# A minibinder against 2-succinylbenzoate--CoA ligase

A tryptophan, the bulkiest of side chains, sat on a strand at this site on 2-succinylbenzoate--CoA ligase from a Myxococcales bacterium. The starting design was a 64-residue minibinder. All structures and effects on binding here were computational predictions, not measurements.

Target: MKENPDIPALYWKDKEYSYRDLIGMIEEWEAYLKNKNIATGSICGVAGEFSPKTCSLFFALMKNKSIIVPFTKEIKSEIPSYIKIAEIQWIFQFDSKDEWILEKICTYTENELIKSFKEREHAGLIVFSSGSTGKPKGILHDCEKVLNKFTKQRKGWRTVLFLMMDHFGGFNTFLSTFAYLGVGICIDERTPENICKNIEKSKATLLPTTPTFLNLLIASKC

Starting binder: MIKLIKPKKKDGKIYYDNEEDVTEEEKKFVKEFFENYDYEDEGFDEVALIRNGKTIVQVLLQFL

Backbone model:
């Protein structure tokens, strides 16, 4: 992701950011993490949507070998419960203007799976699913293994980041987009009208979505 | 009006439900997509191509 910095990397609210801009934001985040004493291997929640600052934060956290726990507004009420399950130590809360607040949460790493994972010194990702008991269940992924599946010989796409960042599909699409030097097109509303508008303005070429949303999109006049 | 094309790849060949309605430009986009992206490896179940005028977008579908 550091090879050709002047090509497009992100599109957000009608503004295009280059890989140079993305790398710069990652470096700013790296300095911020050090300034706030957010340790290597920390468990960090990130609440928001894909944006210039959340995307760059994810990369900075991965370089810090942190365990990332993403949340969107649709699970916002569940965040207190998820903080306990994932043993979150820090949480970044973003608003719609890509501004954030940071909260320190004093927790110990007691979960044996998390302890064992931290010994790898790899970046991690925890995403939640509904369990059969009605209680959410955190699934821990090794970001290094996820990244190892991407090759550098595939074409970069201009991808709408429609799938939610707090699901593996959304996060995987995010990683895939930048692994192949593509463009991540960030959205703020998942309505057919807004998606069509963003596709035309951003010149998107790829839309990962669901059959239900595709049908809504086709039925709309965009 | 949005045009929907649902290509499928089998044994290295690409099939269309209504090939006569698919332009050569659209076939080129589909061919390039299958050469550059393994949608099943990325966890998607189906693909589609949608077109609205000059705007062509490759769609990846994830069934939940």
């Amino acid at each position: 992701m550091k090879e050709n910095p002047d090509i497009p990397a992100l599109y957000w609210k009608d503004k295009e950011y280059s890989y140079r801009d993305l790398i710069g934001m990652i470096e700013e985040w790296e300095a911020y993490l050090k300034n706030k004493n957010i340790a290597t291997g920390s468990i960090c929640g990130v609440a928001g949507e894909f944006s210039p600052k959340t995307c760059s934060l994810f990369f900075a956290l991965m370089k810090n070998k942190s365990i990332i726990v993403p949340f969107t507004k649709e699970i916002k009420s569940e965040i207190p419960s998820y903080i306990k399950i994932a043993e979150i130590q820090w949480i970044f809360q973003f608003d719609s203007k890509d501004e954030w607040i940071l909260e320190k949460i004093c927790t110990y790493t007691e979960n044996e799976l998390i302890k064992s994972f931290k010994e790898r010194e790899h970046a991690g990702l925890i995403v939640f699913s509904s369990g059969s008991t009605g209680k959410p269940k955190g699934i821990l992924h090794d970001c290094e293994k996820v990244l190892n599946k991407f090759t550098k010989q595939r074409k970069g796409w201009r991808t709408v980041l429609f799938l939610m960042m707090d699901h593996f599909g959304g996060f995987n699409t995010f990683l895939s987009t930048f692994a192949y030097l593509g463009v991540g097109i960030c959205i703020d509303e998942r309505t057919p009208e807004n998606i069509c508008k963003n596709i035309e303005k951003s010149k998107a070429t790829l839309l990962p979505t669901t059959p239900t949303f595709l049908n809504l999109l086709i039925a709309s006049k965009c | 009006m949005i045009k929907l094309i649902k290509p499928k790849k089998k044994d290295g060949k690409i099939y269309y439900d209504n090939e006569e309605d698919v332009t050569e430009e659209e076939k080129k986009f589909v061919k390039e997509f299958f050469e550059n992206y393994d949608y099943e490896d990325e966890g998607f179940d189906e693909v589609a191509l949608i077109r609205n005028g000059k705007t062509i977008v490759q769609v990846l579908l994830q069934f939940l």

The binder's first helix lay against that tryptophan, Trp157, and its fourth strand paired with the target backbone from Thr205 to Thr209. Below, residues numbered 150 and above are the target's, and the rest are the binder's. Each round altered the working design, the best so far, which changed only when a variant outranked it.

## Round 1: E42P+T55A

The binder's loop residue Glu42 hydrogen-bonded to the target's Asn172, while Thr55, on the fourth strand, grazed Ile199 and Glu200. E42P+T55A was predicted to weaken binding, and the variant could not be placed with confidence. Proline may have distorted the loop, though its effect was not separated from the alanine's.

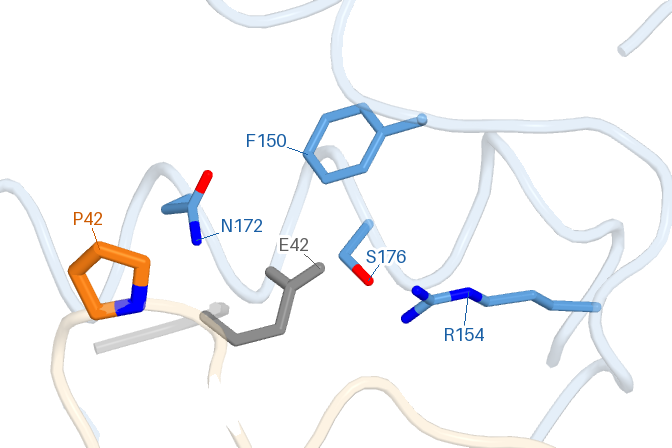
E42P laid onto the earlier pose near Phe150, Arg154, Asn172 and Ser176, with the old side chain gray, the new one orange and target residues blue. Throughout, dashed lines are the polar contacts of just the one model drawn; a bond that most other predictions lack is treated as absent in the text.

## Round 2: L60E+F63Y

Leu60, in the paired strand, rested on the target's Leu206 and Pro208 and made backbone hydrogen bonds with Leu207 and Thr209. Phe63 touched Pro211. Next to the working design, L60E+F63Y was expected to bind worse. No reliable pose emerged. A carboxylate would be costly to bury against leucine and proline, although the tyrosine may have contributed.

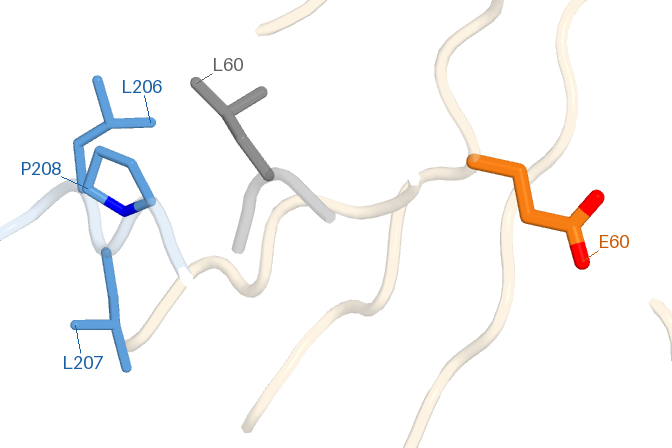
L60E laid onto the earlier pose beside Leu206, Leu207 and Pro208.

## Round 3: N52L+T55R+Q58I

Asn52, on the third strand, hydrogen-bonded to the backbone of the target's Cys222. Thr55 brushed Ile199 and Glu200, and Gln58 paired through its backbone with Thr205 and Leu207. With N52L+T55R+Q58I, predicted recognition of the target was better, and this became the working design.

Leu52 settled against Cys196 and Ile199, and Arg55 lay along Ile199, Glu200 and Lys203. Ile58 kept the pairing and added contact with Leu206, as did Phe33 and Tyr37, while Phe29 reached Trp157. Broader nonpolar burial probably helped, but no substitution could be credited alone.

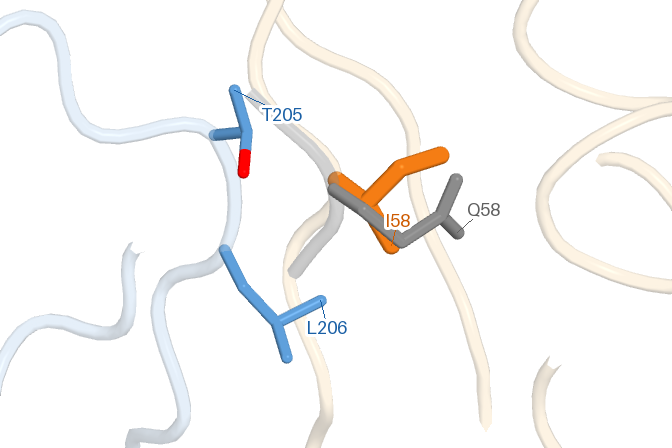
Q58I beside the target's Thr205 and Leu206.

## Round 4: E42L

Glu42 now formed a salt bridge with Arg154, a hydrogen bond to Ser176 and a backbone hydrogen bond to Asn172. When E42L was modeled, the stability of the complex was essentially unaffected, so glutamate stayed. Leucine kept the backbone bond and leaned on Phe150 and Ser176, while the binder's Asp38 lost its salt bridge to Lys152. Nonpolar contact apparently offset the lost polar interactions.

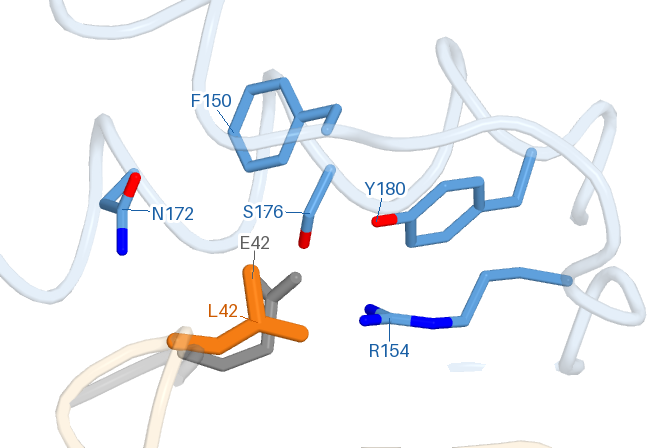
E42L among Phe150, Arg154, Asn172, Ser176 and Tyr180.

## Round 5: E32F+V57I+L60W

Glu32, in the first helix, formed a salt bridge with the target's Lys155. Val57 touched Leu206, and Leu60 covered Leu206 and Pro208. The predicted interface for E32F+V57I+L60W was likely worse than the working design's, and the pose became uncertain. Phenylalanine could not keep the salt bridge, and tryptophan may have crowded the paired strands.

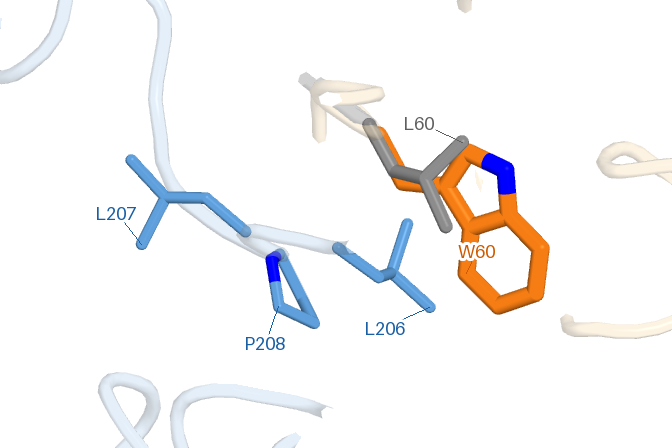
L60W beside Leu206, Leu207 and Pro208.

## Round 6: A48Y

Ala48, on the third strand, only just reached the target's Leu214. A48Y rendered the binder far more potent in the prediction and was carried forward.

Tyr48 itself still only skimmed Leu214. Elsewhere, Leu4 gained contact with Leu214 and Tyr37 with Gln153, while Glu42 lost its salt bridge and Leu60 left Leu206. These shifts hardly explained so large a gain; the ring may have steadied the binder's own fold.

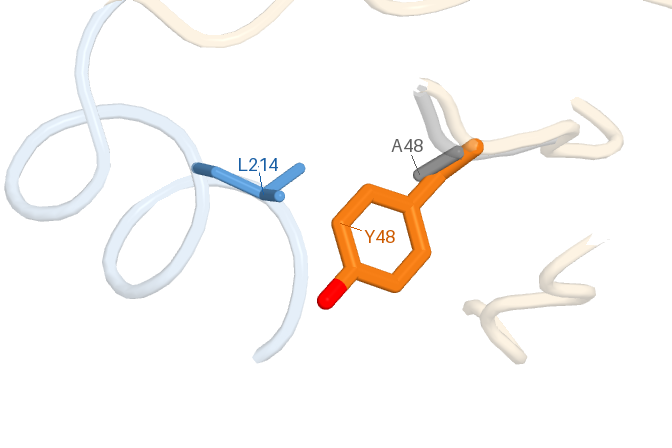
A48Y near the target's Leu214.

## Round 7: Y37F

The binder's loop residue Tyr37 lay against Gln153, Trp157 and Leu206. Compared with the working design, Y37F was predicted to bind about equally well, and tyrosine was retained. Phenylalanine kept Trp157 and Leu206 and exchanged Gln153 for Arg154, with which Glu42 regained its salt bridge. The hydroxyl seemed dispensable.

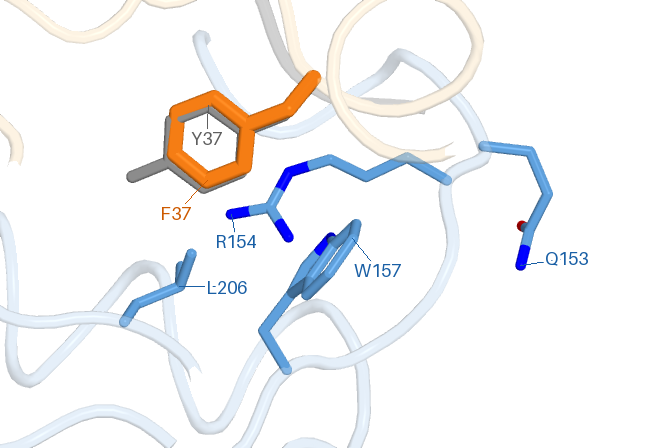
Y37F with Gln153, Arg154, Trp157 and Leu206.

## Round 8: F29Q+E42D

Phe29, in the first helix, contacted Trp157 and Thr205. Glu42 touched Phe150 and hydrogen-bonded to Asn172 and Ser176. In the F29Q+E42D variant, computed recognition of the target was far poorer. Gln29 made no lasting contact, and the shorter Asp42 kept none of glutamate's contacts, pairing with Arg154 instead. That salt bridge was evidently not enough to cover the combined losses.

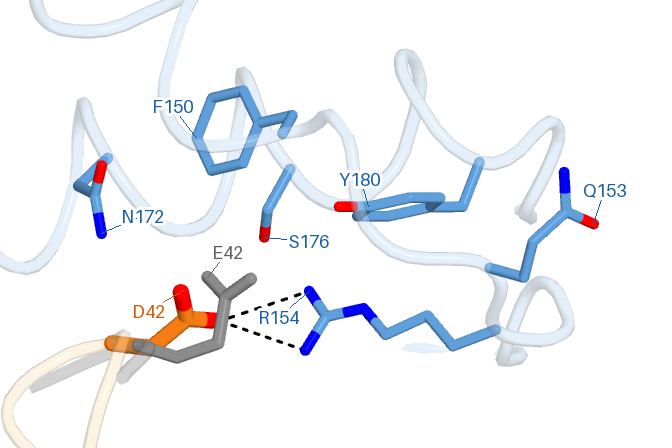
E42D among Phe150, Gln153, Arg154, Asn172, Ser176 and Tyr180.

## Round 9: F33E

Phe33, a helical turn beyond Phe29, lay against both Trp157 and Leu206. When F33E was modeled, the complex was strongly destabilized, with no dependable pose. This lone substitution swapped an aromatic ring for a charge, suggesting that this patch of the target needed nonpolar cover.

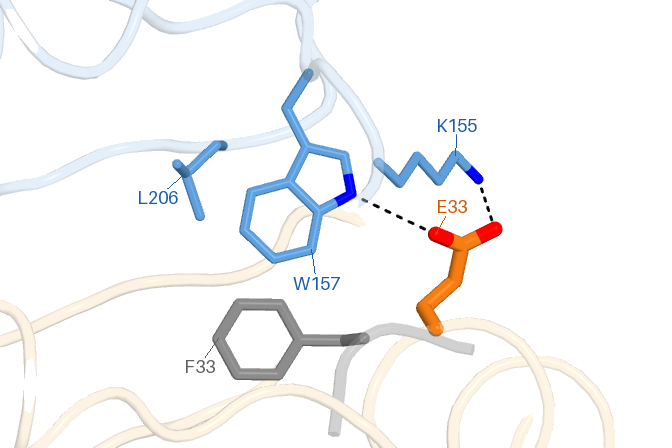
F33E beside Lys155, Trp157 and Leu206.

## Round 10: F29W+I58A

Phe29 touched Trp157 and Thr205, while Ile58 joined the strand pairing and contacted Leu206. The modeled interface for F29W+I58A was likely far worse than the working design's. Trp29 merely grazed Thr205, and Ala58 kept its backbone bonds but lost Leu206. The Glu32 salt bridge to Lys155 also broke. Intact pairing apparently could not make up for poorer side-chain fit.

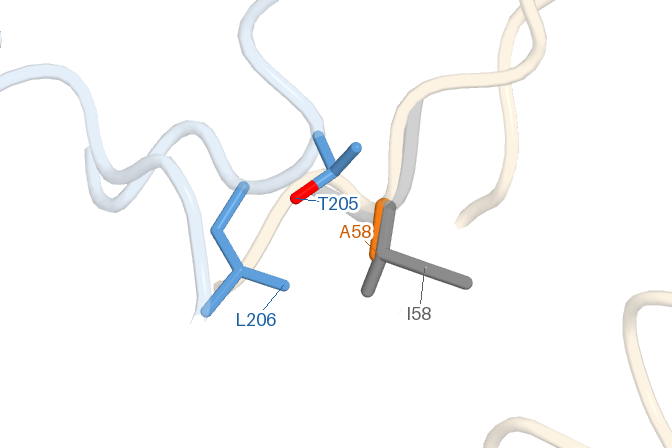
I58A beside Thr205 and Leu206.

## Round 11: F33L+E42L+L52V

Phe33 spanned Trp157 and Leu206, Glu42 engaged Phe150, Asn172 and Ser176, and Leu52 met Cys196 and Ile199. F33L+E42L+L52V was predicted to make the binder less potent.

Leu33 held only Trp157, which Phe29 no longer touched. Leu42 behaved as in round 4, and Val52 kept leucine's partners and added Glu200. Since E42L alone had been neutral in an earlier design, thinner aromatic cover around Trp157 was a plausible, unproven cause.

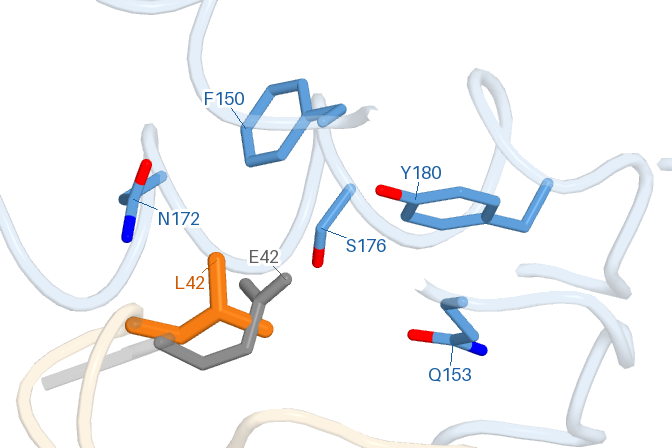
E42L among Phe150, Gln153, Asn172, Ser176 and Tyr180.

## Round 12: E42I+F44K+I50V

Glu42 contacted Phe150, Asn172 and Ser176, and Phe44, in the same loop, rested on Leu163 and Pro208. Ile50, on the third strand, brushed Leu217. Relative to the working design, E42I+F44K+I50V was expected to bind far worse. None of the new residues held a stable contact. Lysine probably suited the nonpolar Leu163 surface poorly, and isoleucine, branched close to the backbone, may not have fitted where leucine had.

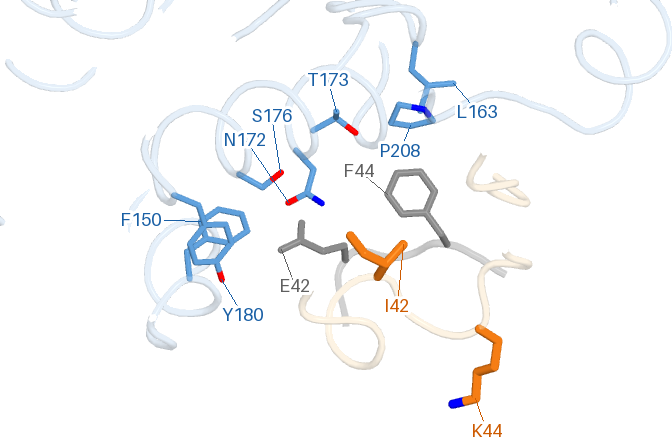
E42I and F44K with Phe150, Leu163, Asn172, Thr173, Ser176, Tyr180 and Pro208.

## Round 13: I56K+L64G

Ile56, on the fourth strand, lightly touched the target's Ala204, and the terminal Leu64 had no persistent partner. With I56K+L64G, predicted recognition improved, and both substitutions joined the working design. Lys56 only skimmed Ala204 and Thr205, and Gly64 stayed free, so the contacts did not explain the gain. Removing exposed hydrophobic side chains may have helped.

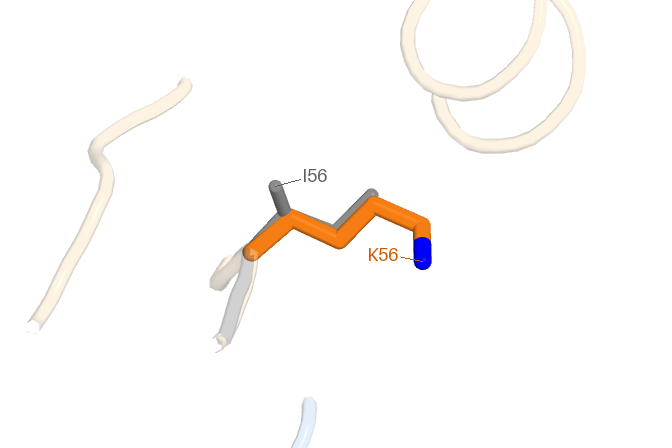
I56K, with no target residue close enough to be drawn.

## Round 14: E32G+F44I+I50V

Glu32 lay against Lys155 in a salt bridge, Phe44 covered Leu163 and Pro208, and Ile50 grazed Leu217. Modeling E32G+F44I+I50V left the complex greatly destabilized.

Gly32 made only faint contact with Trp157, Ile44 and Val50 held no partner, and Glu42 lost its bond to Ser176. Glycine may have loosened the helix, and even a nonpolar residue did not reproduce Phe44's contacts. As in round 12, I50V accompanied the loss of Phe44, so their effects remained entangled.

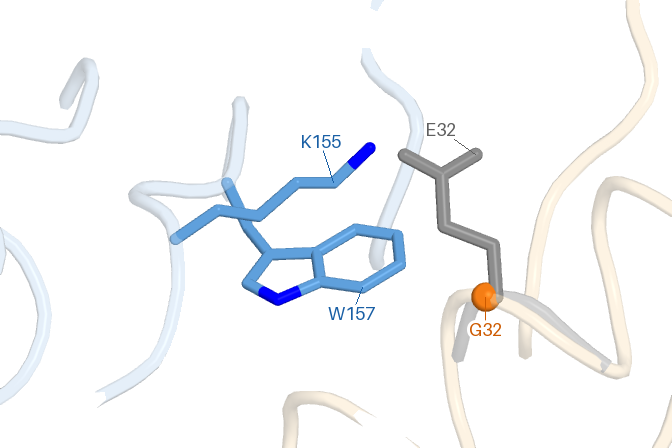
E32G beside Lys155 and Trp157.

## Round 15: L52I+R55N+Q62F

Leu52 touched Cys196 and Ile199, Arg55 lay along Ile199, Glu200 and Lys203, and Gln62 paired with the backbone of Thr209. The predicted interface for L52I+R55N+Q62F was likely on a par with the working design's, and the variant was not adopted. Ile52 kept leucine's contacts and added Glu200, Asn55 only brushed Ile199 and Glu200, and Phe62 preserved the pairing. These positions seemed tolerant, unless gains and losses cancelled.

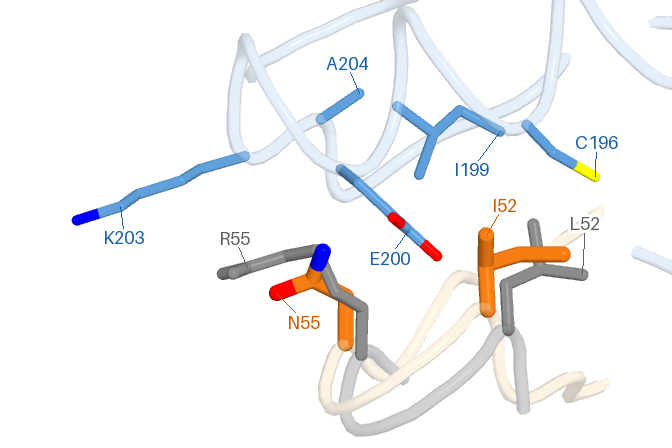
L52I and R55N with Cys196, Ile199, Glu200, Lys203 and Ala204.

## The final design

The best design came from round 13 and carried A48Y+N52L+T55R+I56K+Q58I+L64G. It was predicted to bind far better than the start, with a confidently modeled interface.

Final binder: MIKLIKPKKKDGKIYYDNEEDVTEEEKKFVKEFFENYDYEDEGFDEVYLIRLGKRKVIVLLQFG

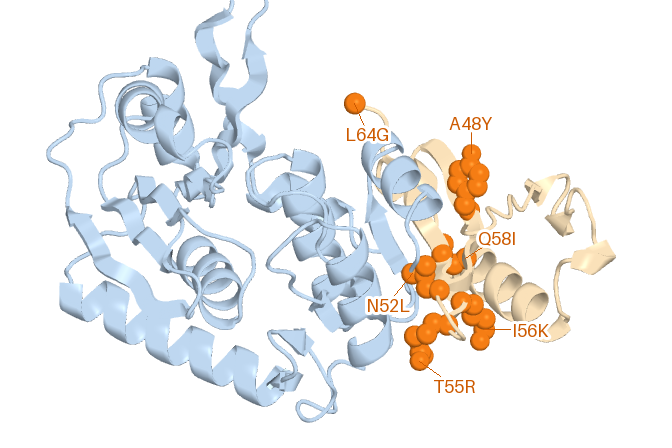
The final complex, with the target pale blue, the binder pale orange and side chains that differ from the start as orange spheres.

## What this target wants

The predictions favored a binder strand paired with the target from Thr205 to Thr209, carrying aliphatic side chains at 57 to 61 against Leu206, Pro208 and Leu214. They also favored aromatic cover of Trp157 and Leu206 by Phe29, Phe33 and either tyrosine or phenylalanine at 37, along with Phe44 against Leu163 and Pro208.

Around this core, the best design kept Glu32 beside Lys155, an aliphatic residue at 52 against Cys196 and Ile199, and its amino-terminal residues against Ile218. Position 42 accepted glutamate or leucine. Tyrosine at 48 gave a large predicted gain, and Lys56 with Gly64 a further one, despite little direct contact.

The clearest thing to avoid was a negative charge at 33. On weaker evidence from combined substitutions, the predictions also disfavored charge or extra bulk at 60, trimming Ile58, and replacing Phe29, Glu32 or Phe44.